# Nanobody variants against a GntR-type helix-turn-helix protein

A glutamine projected from a helix of the target, an HTH gntR-type domain-containing protein from Micromonosporaceae, into the CDR1 and CDR2 loops of a designed nanobody. All structures and effects described here were predicted by computation, and none was tested experimentally.

Target sequence: MPIEPHLDRVLRLIRENIAAGTWPPGHKLPTHRQLAEEYGVGMTTIRQAVLLLRTTGELNGHQGVGVFVPDKG

Starting nanobody: QWQLVESGGGLVQAGGSLRLSCTASGFTVSDHPMGWYRQTAGNEREWVAFIFSGGLTIYADSVKGRFTISRDNAKNTVYLQMNSLKPEDTAVYYCAADIFDDDDDDDGSYPYWGQGTPVTVSS

In silico complex, binder last:
Amino acid sequence: MPIEPHLDRVLRLIRENIAAGTWPPGHKLPTHRQLAEEYGVGMTTIRQAVLLLRTTGELNGHQGVGVFVPDKG
Amino acid sequence: QWQLVESGGGLVQAGGSLRLSCTASGFTVSDHPMGWYRQTAGNEREWVAFIFSGGLTIYADSVKGRFTISRDNAKNTVYLQMNSLKPEDTAVYYCAADIFDDDDDDDGSYPYWGQGTPVTVSS
Repeated sequence: MPIEPHLDRVLRLIRENIAAGTWPPGHKLPTHRQLAEEYGVGMTTIRQAVLLLRTTGELNGHQGVGVFVPDKG
Repeated sequence: QWQLVESGGGLVQAGGSLRLSCTASGFTVSDHPMGWYRQTAGNEREWVAFIFSGGLTIYADSVKGRFTISRDNAKNTVYLQMNSLKPEDTAVYYCAADIFDDDDDDDGSYPYWGQGTPVTVSS
């Protein structure tokens, strides 16, 4: 039986927003608290998902400013 | 006060192995995403490997199959086992921890860093 943990669902939802253009290049993501509320998960799950996506280069973080969809250049 | 101390760097021949250690104080390593970055002269730091609090690991493509990240909770230490080393792996390796509090409003910051441990791989 497949398991869909909260982390996998959050990663999918963020990637879908990027792929669909709902969050276009350069778009600032909602805060961690806003995402946690919207997706119905804890803040730790959001923080891990965002860190993973920043680490892989799928999102960009700008210290003191926020998290953004990368520009394709 | 949080502190990260890296060790295990040095000079090694291509094809050799090293194990880097990162010992934390002020927090528990299993509670936070932790990992390794590296930096060569004139370049920005690049991520190498991370282990997340639930045990999920990720690796940069350039090190997959050669490097393994792990942790020892009893010693409050994270390790990077580096095998089949190449001259291209020459860099200063930094331990990193993502330490956050509940008051974070936007996550634009990078992880907290140690001072780094140099690794030189000669051909």

Residues are numbered sequentially along each chain, without an antibody scheme. At the start, that glutamine, Gln48, and its target neighbours Leu51, Leu52 and Thr55 formed the surface under CDR1, CDR2 and the binder's framework Trp47. CDR3 reached target Arg47, Leu51, Arg54 and Gln63. Every change was made in the binder, on the best design so far, called the current lead.

## Ser53→Leu

Ser53 in CDR2 formed a hydrogen bond with target Gln48. The predicted verdict on Ser53→Leu was a gain, and this design became the current lead. Leucine packed against Gln48 while its backbone hydrogen-bonded to it. Elsewhere, binder Trp47, Phe100 and Asp105 gained contacts with target Thr56, Gln48 and His32, respectively, and binder Ser109 lost its bond to target Arg54. Covering the glutamine with a nonpolar side chain probably helped.

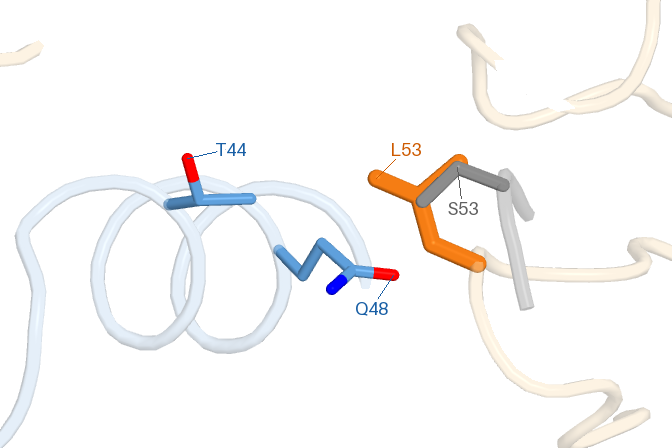
Ser53→Leu, with the old side chain in gray, the new one in orange, and target Thr44 and Gln48 in blue. Dashes in these pictures mark polar contacts in a single prediction; the description keeps to bonds found in a majority of the models.

## Asp102→Tyr

Asp102 in CDR3 held target Arg47 through a salt bridge and a backbone hydrogen bond. With Asp102→Tyr, modelled association was on par with the current lead, which stayed in place. Tyrosine rested against Arg47, and binder Asp107 lost contacts with target His62 and Gln63. Aromatic packing on the arginine may have offset the lost charge pair.

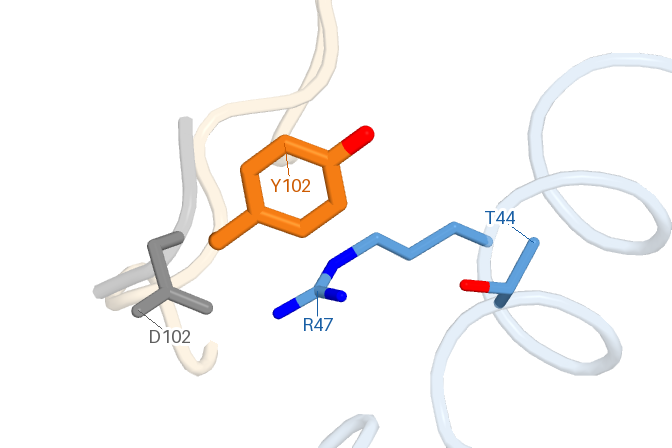
Asp102→Tyr beside target Thr44 and Arg47.

## Leu53→Gln

Leu53 lay against target Gln48 and bonded to it through the backbone. The computed effect of Leu53→Gln on binding was strongly unfavorable. No reliable arrangement of the complex emerged. Glutamine is roughly leucine's size, so its polar amide, which is costly to bury without partners, was a plausible cause.

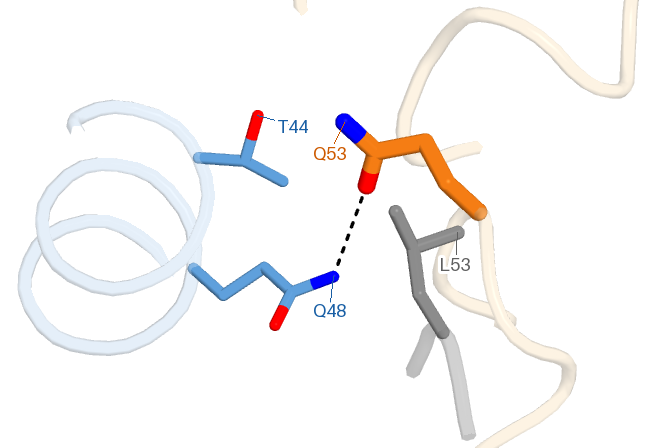
Leu53→Gln beside target Thr44 and Gln48.

## Asp107→Glu

Asp107 in CDR3 touched target His62 and Gln63 and hydrogen-bonded to the latter's backbone. Asp107→Glu came out neutral in the prediction and was not kept. The longer acid instead bonded to target His32 and leaned on target Val67, apparently trading one set of contacts for another of similar worth.

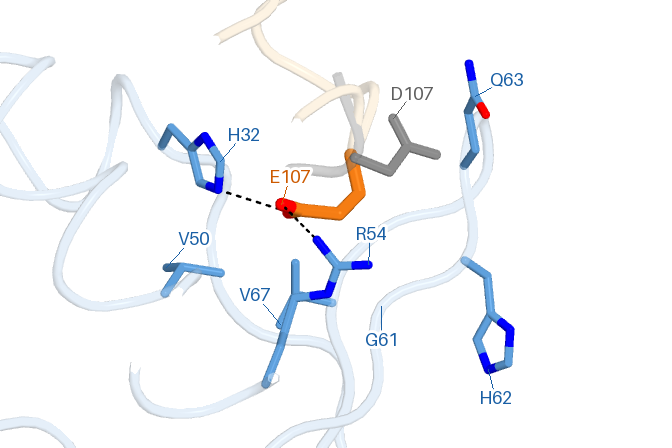
Asp107→Glu among target residues including His32, His62, Gln63 and Val67.

## Leu53→Thr

Leu53 supplied both packing and a backbone hydrogen bond at target Gln48. For the binder carrying Leu53→Thr, predicted association was disfavored relative to the current lead. Threonine kept both interactions and added a side-chain hydrogen bond. Binder Pro33 also met Gln48, while binder Asp105 lost its bond to target His32. The added polar contact seemed not to replace leucine's larger nonpolar surface.

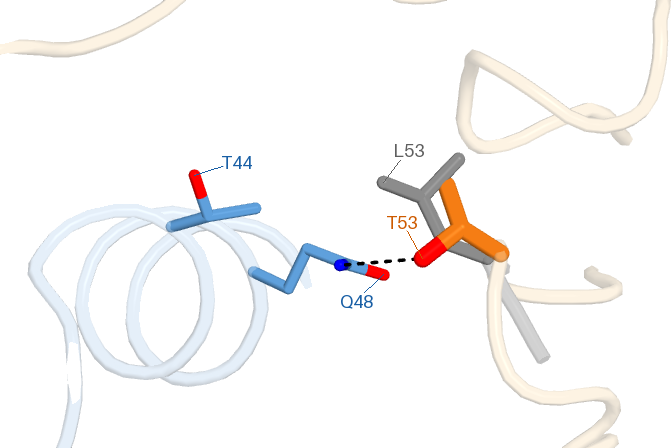
Leu53→Thr with target Thr44 and Gln48.

## Phe52→Trp

Phe52 in CDR2 sat on target Gln48, Leu51 and Leu52. Phe52→Trp had a strongly unfavorable effect on modelled binding. The nanobody could no longer be placed with confidence. The larger indole probably did not fit where the phenyl ring had nestled against the helix.

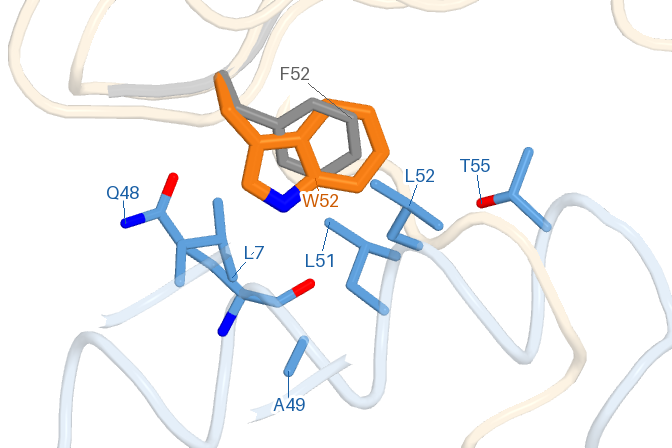
Phe52→Trp laid onto the earlier design's pose, with target residues including Gln48, Leu51 and Leu52.

## Asp104→His

Asp104 in CDR3 only grazed target His32 and Arg47. The computed verdict on Asp104→His was neutral, leaving the current lead unchanged. Histidine found no lasting partner, and binder Asp107 lost contacts with target His62 and Gln63. Position 104 seemed to contribute little with either side chain.

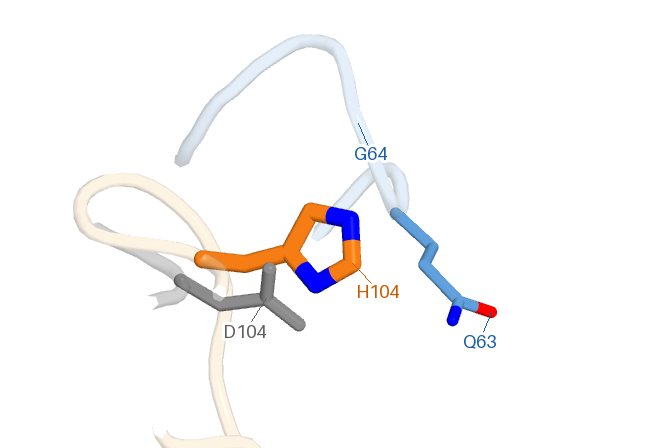
Asp104→His with target Gln63 and Gly64.

## Thr57→Leu

Thr57 in CDR2 had no consistent contact with the target. With Thr57→Leu, association was predicted to be weaker than for the current lead. Leucine made no steady contact either, and binder Asp107 lost contacts with target His62 and Gln63. Neutral designs had shown those same losses, so the contacts did not explain this result.

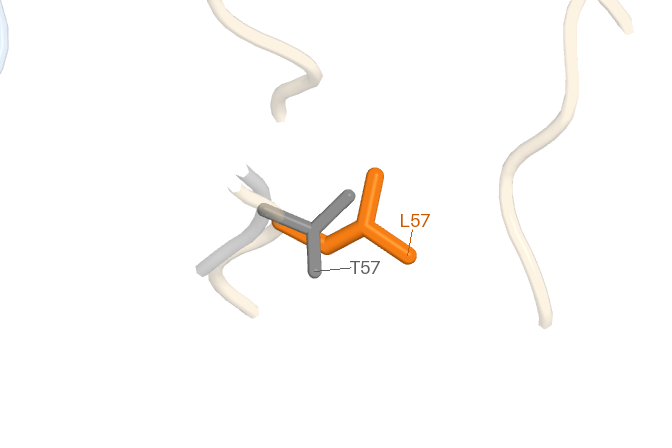
Thr57→Leu, with no target residue near enough to be drawn.

## Leu53→Asp

Leu53 covered target Gln48, with its backbone bonded to that residue. The expected effect of Leu53→Asp on binding was strongly unfavorable. The complex had no dependable structure from which to read contacts. Stripping water from a carboxylate is expensive, and the result fitted the preference for nonpolar bulk suggested by serine, glutamine and threonine at this position.

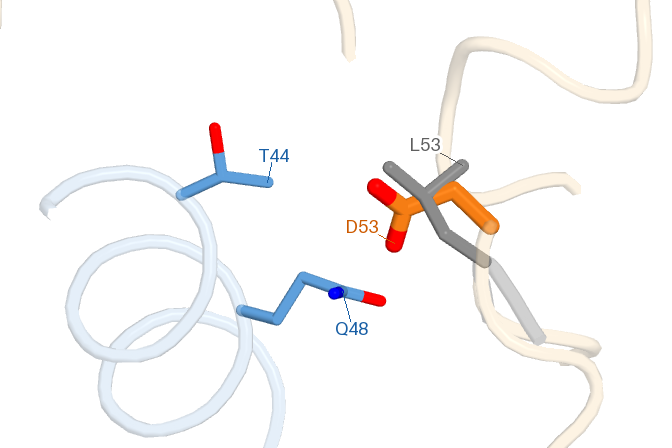
Leu53→Asp laid onto the earlier design's pose, with target Thr44 and Gln48.

## Ser109→Glu

In the current lead, Ser109 of CDR3 lightly brushed target Leu51 and Arg54. Ser109→Glu was a predicted loss. Glutamate only skimmed target Gln63 and formed no salt bridge with Arg54. Binder Asp101 gained a backbone bond to target Arg47, while binder Asp107 stopped packing on Gln63. Another unpaired acid may have been a burden in this already acidic loop.

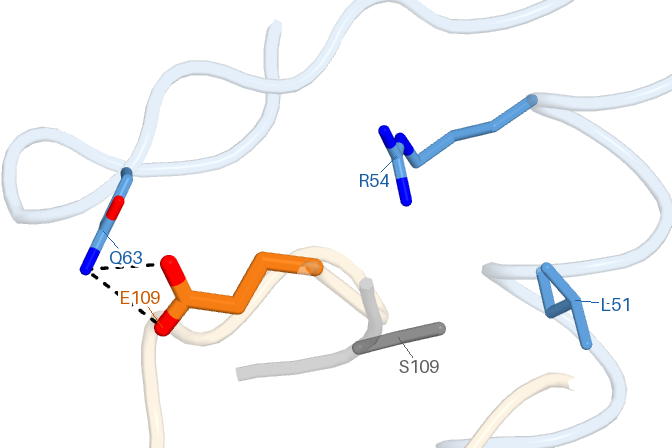
Ser109→Glu with target Leu51, Arg54 and Gln63.

## Gly108→Leu

Gly108 in CDR3 made no steady target contact in the current lead. For the binder carrying Gly108→Leu, modelled association was strongly favored, and this design took over as the current lead. Leucine settled against target Arg54, Gly61, His62 and Gln63, with a backbone hydrogen bond to Gln63. Binder Asp106 gained a bond to the backbone of target His32, and binder Asp107 exchanged its His62 packing and Gln63 backbone bond for a different bond to Gln63. The leucine probably filled space between helix and strand that glycine had left empty.

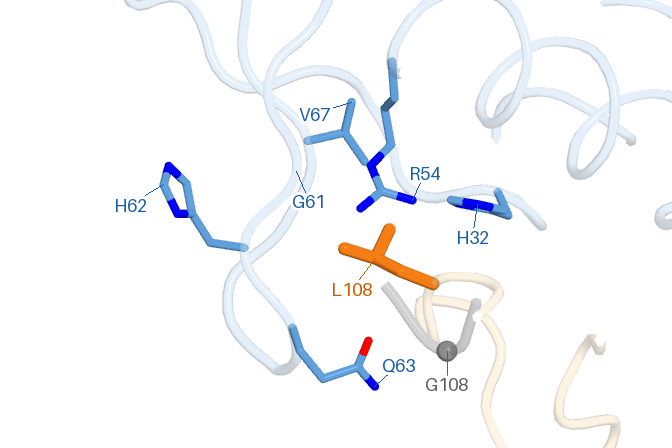
Gly108→Leu among target residues including Arg54, Gly61, His62 and Gln63.

## Asp101→Ser

Asp101 in CDR3 made only marginal contact with target Arg47. Asp101→Ser had essentially no computed effect on binding and was not carried forward. Serine's contact was just as marginal, although binder Phe100 gained packing on target Leu51. The charge at position 101 appeared dispensable.

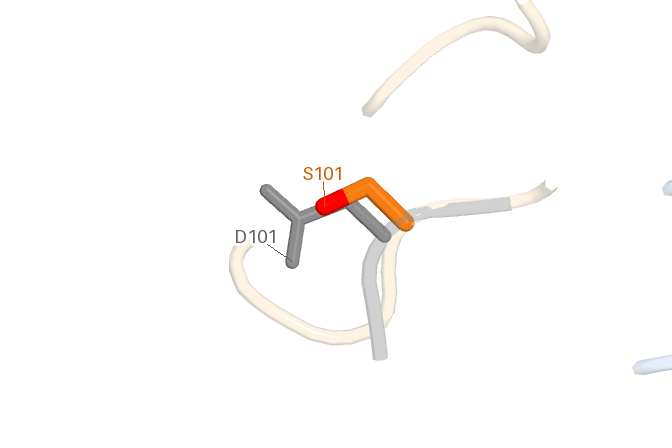
Asp101→Ser, with no target residue close enough to show.

## Ile58→Asn

Ile58 in CDR2 rested on target Leu52 and Thr55. The predicted verdict on Ile58→Asn was a large loss. No trustworthy binding geometry remained. An amide was probably a poor substitute for a branched hydrocarbon against this largely nonpolar part of the helix.

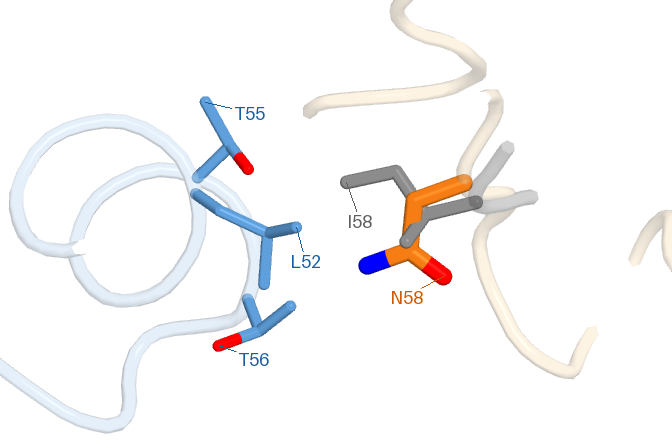
Ile58→Asn with target Leu52, Thr55 and Thr56.

## Pro33→Leu

Pro33 in CDR1 lay against target Leu51. With Pro33→Leu, computed association was heavily disfavored relative to the current lead. The binder's placement became uncertain. Leucine is also nonpolar, so its extra bulk or the loss of proline's backbone constraint was the likelier cause.

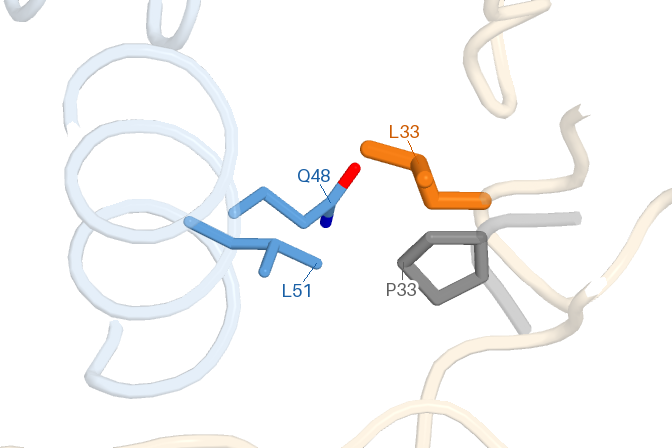
Pro33→Leu with target Gln48 and Leu51.

## Asp101→Pro

Asp101, still present in the current lead, scarcely reached target Arg47. The predicted effect of Asp101→Pro on binding was favorable, making this design the current lead. Proline hardly touched Arg47 either, and binder Asp102 lost its salt bridge to that residue, so contacts did not account for the gain. Since removing the charge with serine had been neutral, proline may have helped by restricting the shape of CDR3.

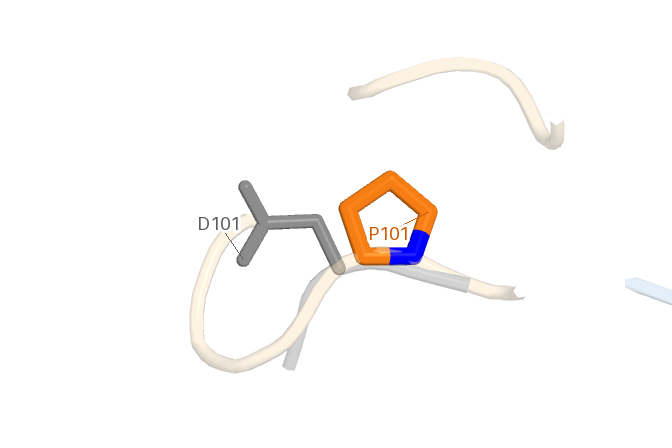
Asp101→Pro, with no target residue within drawing distance.

## Pro33→Phe

Pro33 continued to pack against target Leu51. Pro33→Phe came out as a large predicted loss. As with leucine here, no convincing bound arrangement was found. Both results suggested that this position needed proline's compactness, its rigidity, or both.

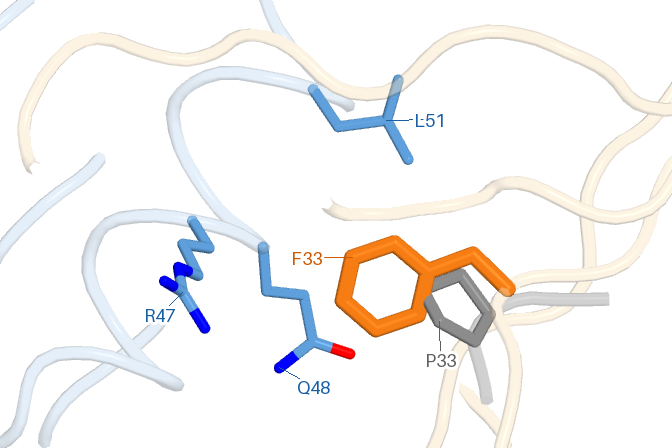
Pro33→Phe with target Arg47, Gln48 and Leu51.

## Asp107→Ser

Asp107 now hydrogen-bonded to target Gln63. For the binder carrying Asp107→Ser, expected association matched that of the current lead, which was retained. Serine made only glancing contact with target His32 and Gln63. The aspartate's bond was probably worth little, as is common where water competes for the same partners.

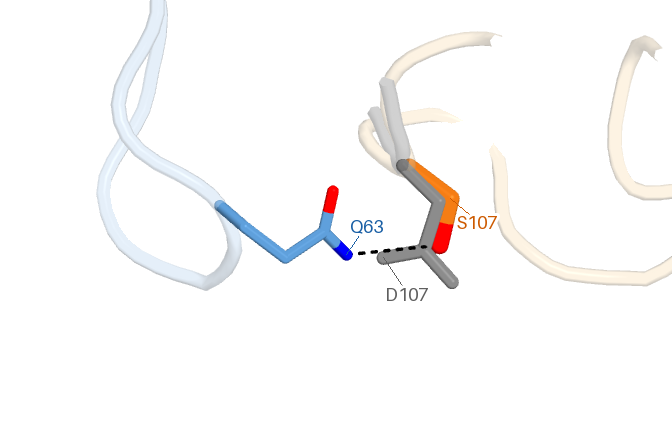
Asp107→Ser beside target Gln63.

## Asp107→Thr

Asp107, with its bond to target Gln63, was next replaced by threonine. The modelled effect on binding was neutral, and the change was not kept. Threonine's backbone bonded to target Arg47, which also gained a salt bridge with binder Asp103, while binder Asp105 lost its hold on target His32 and Arg33. The loop seemed able to exchange polar partners at little cost.

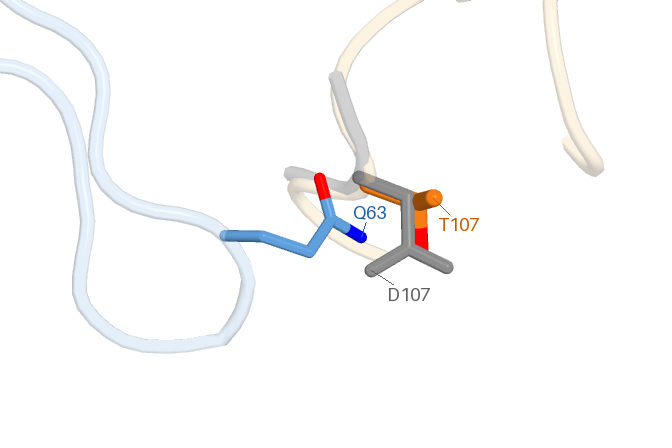
Asp107→Thr beside target Gln63.

## Ser53→Leu, Asp101→Pro and Gly108→Leu together

The best design overall carried these three changes. It was predicted to bind far better than the starting nanobody, with a confidently modelled interface.

Final nanobody: QWQLVESGGGLVQAGGSLRLSCTASGFTVSDHPMGWYRQTAGNEREWVAFIFLGGLTIYADSVKGRFTISRDNAKNTVYLQMNSLKPEDTAVYYCAADIFPDDDDDDLSYPYWGQGTPVTVSS

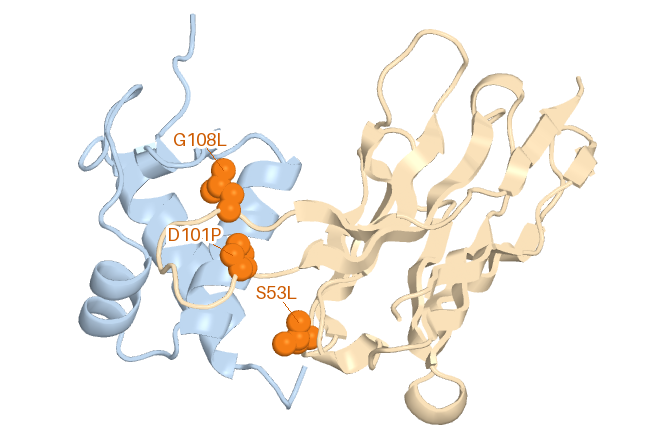
The whole final complex, with the target in pale blue, the binder in pale orange, and the side chains that differ from the start as orange spheres.

## What the target wanted from a binder

The predictions favored closely fitted nonpolar side chains along the target helix bearing Gln48, Leu51, Leu52 and Thr55. Binder Pro33, Phe52, Leu53 and Ile58 carried this surface, with a compact proline preferred at 33, a phenyl ring at 52, and aliphatic side chains at 53 and 58. Binder Trp47, Phe50, Asp98 and Phe100 also packed along the helix, but were never varied.

In CDR3, the predictions favored leucine at 108, against target Arg54 and the stretch from Gly61 to Gln63, and proline at 101, perhaps for loop shape. Binder positions 102, 104 and 107 tolerated the replacements tried without gaining from them.

The changes to avoid, by these predictions, were larger side chains at binder positions 33 and 52, polar or charged ones at 53, asparagine at 58, leucine at 57 and glutamate at 109. Overall, nonpolar packing of the right size appeared to matter more to modelled binding than an added hydrogen bond or salt bridge.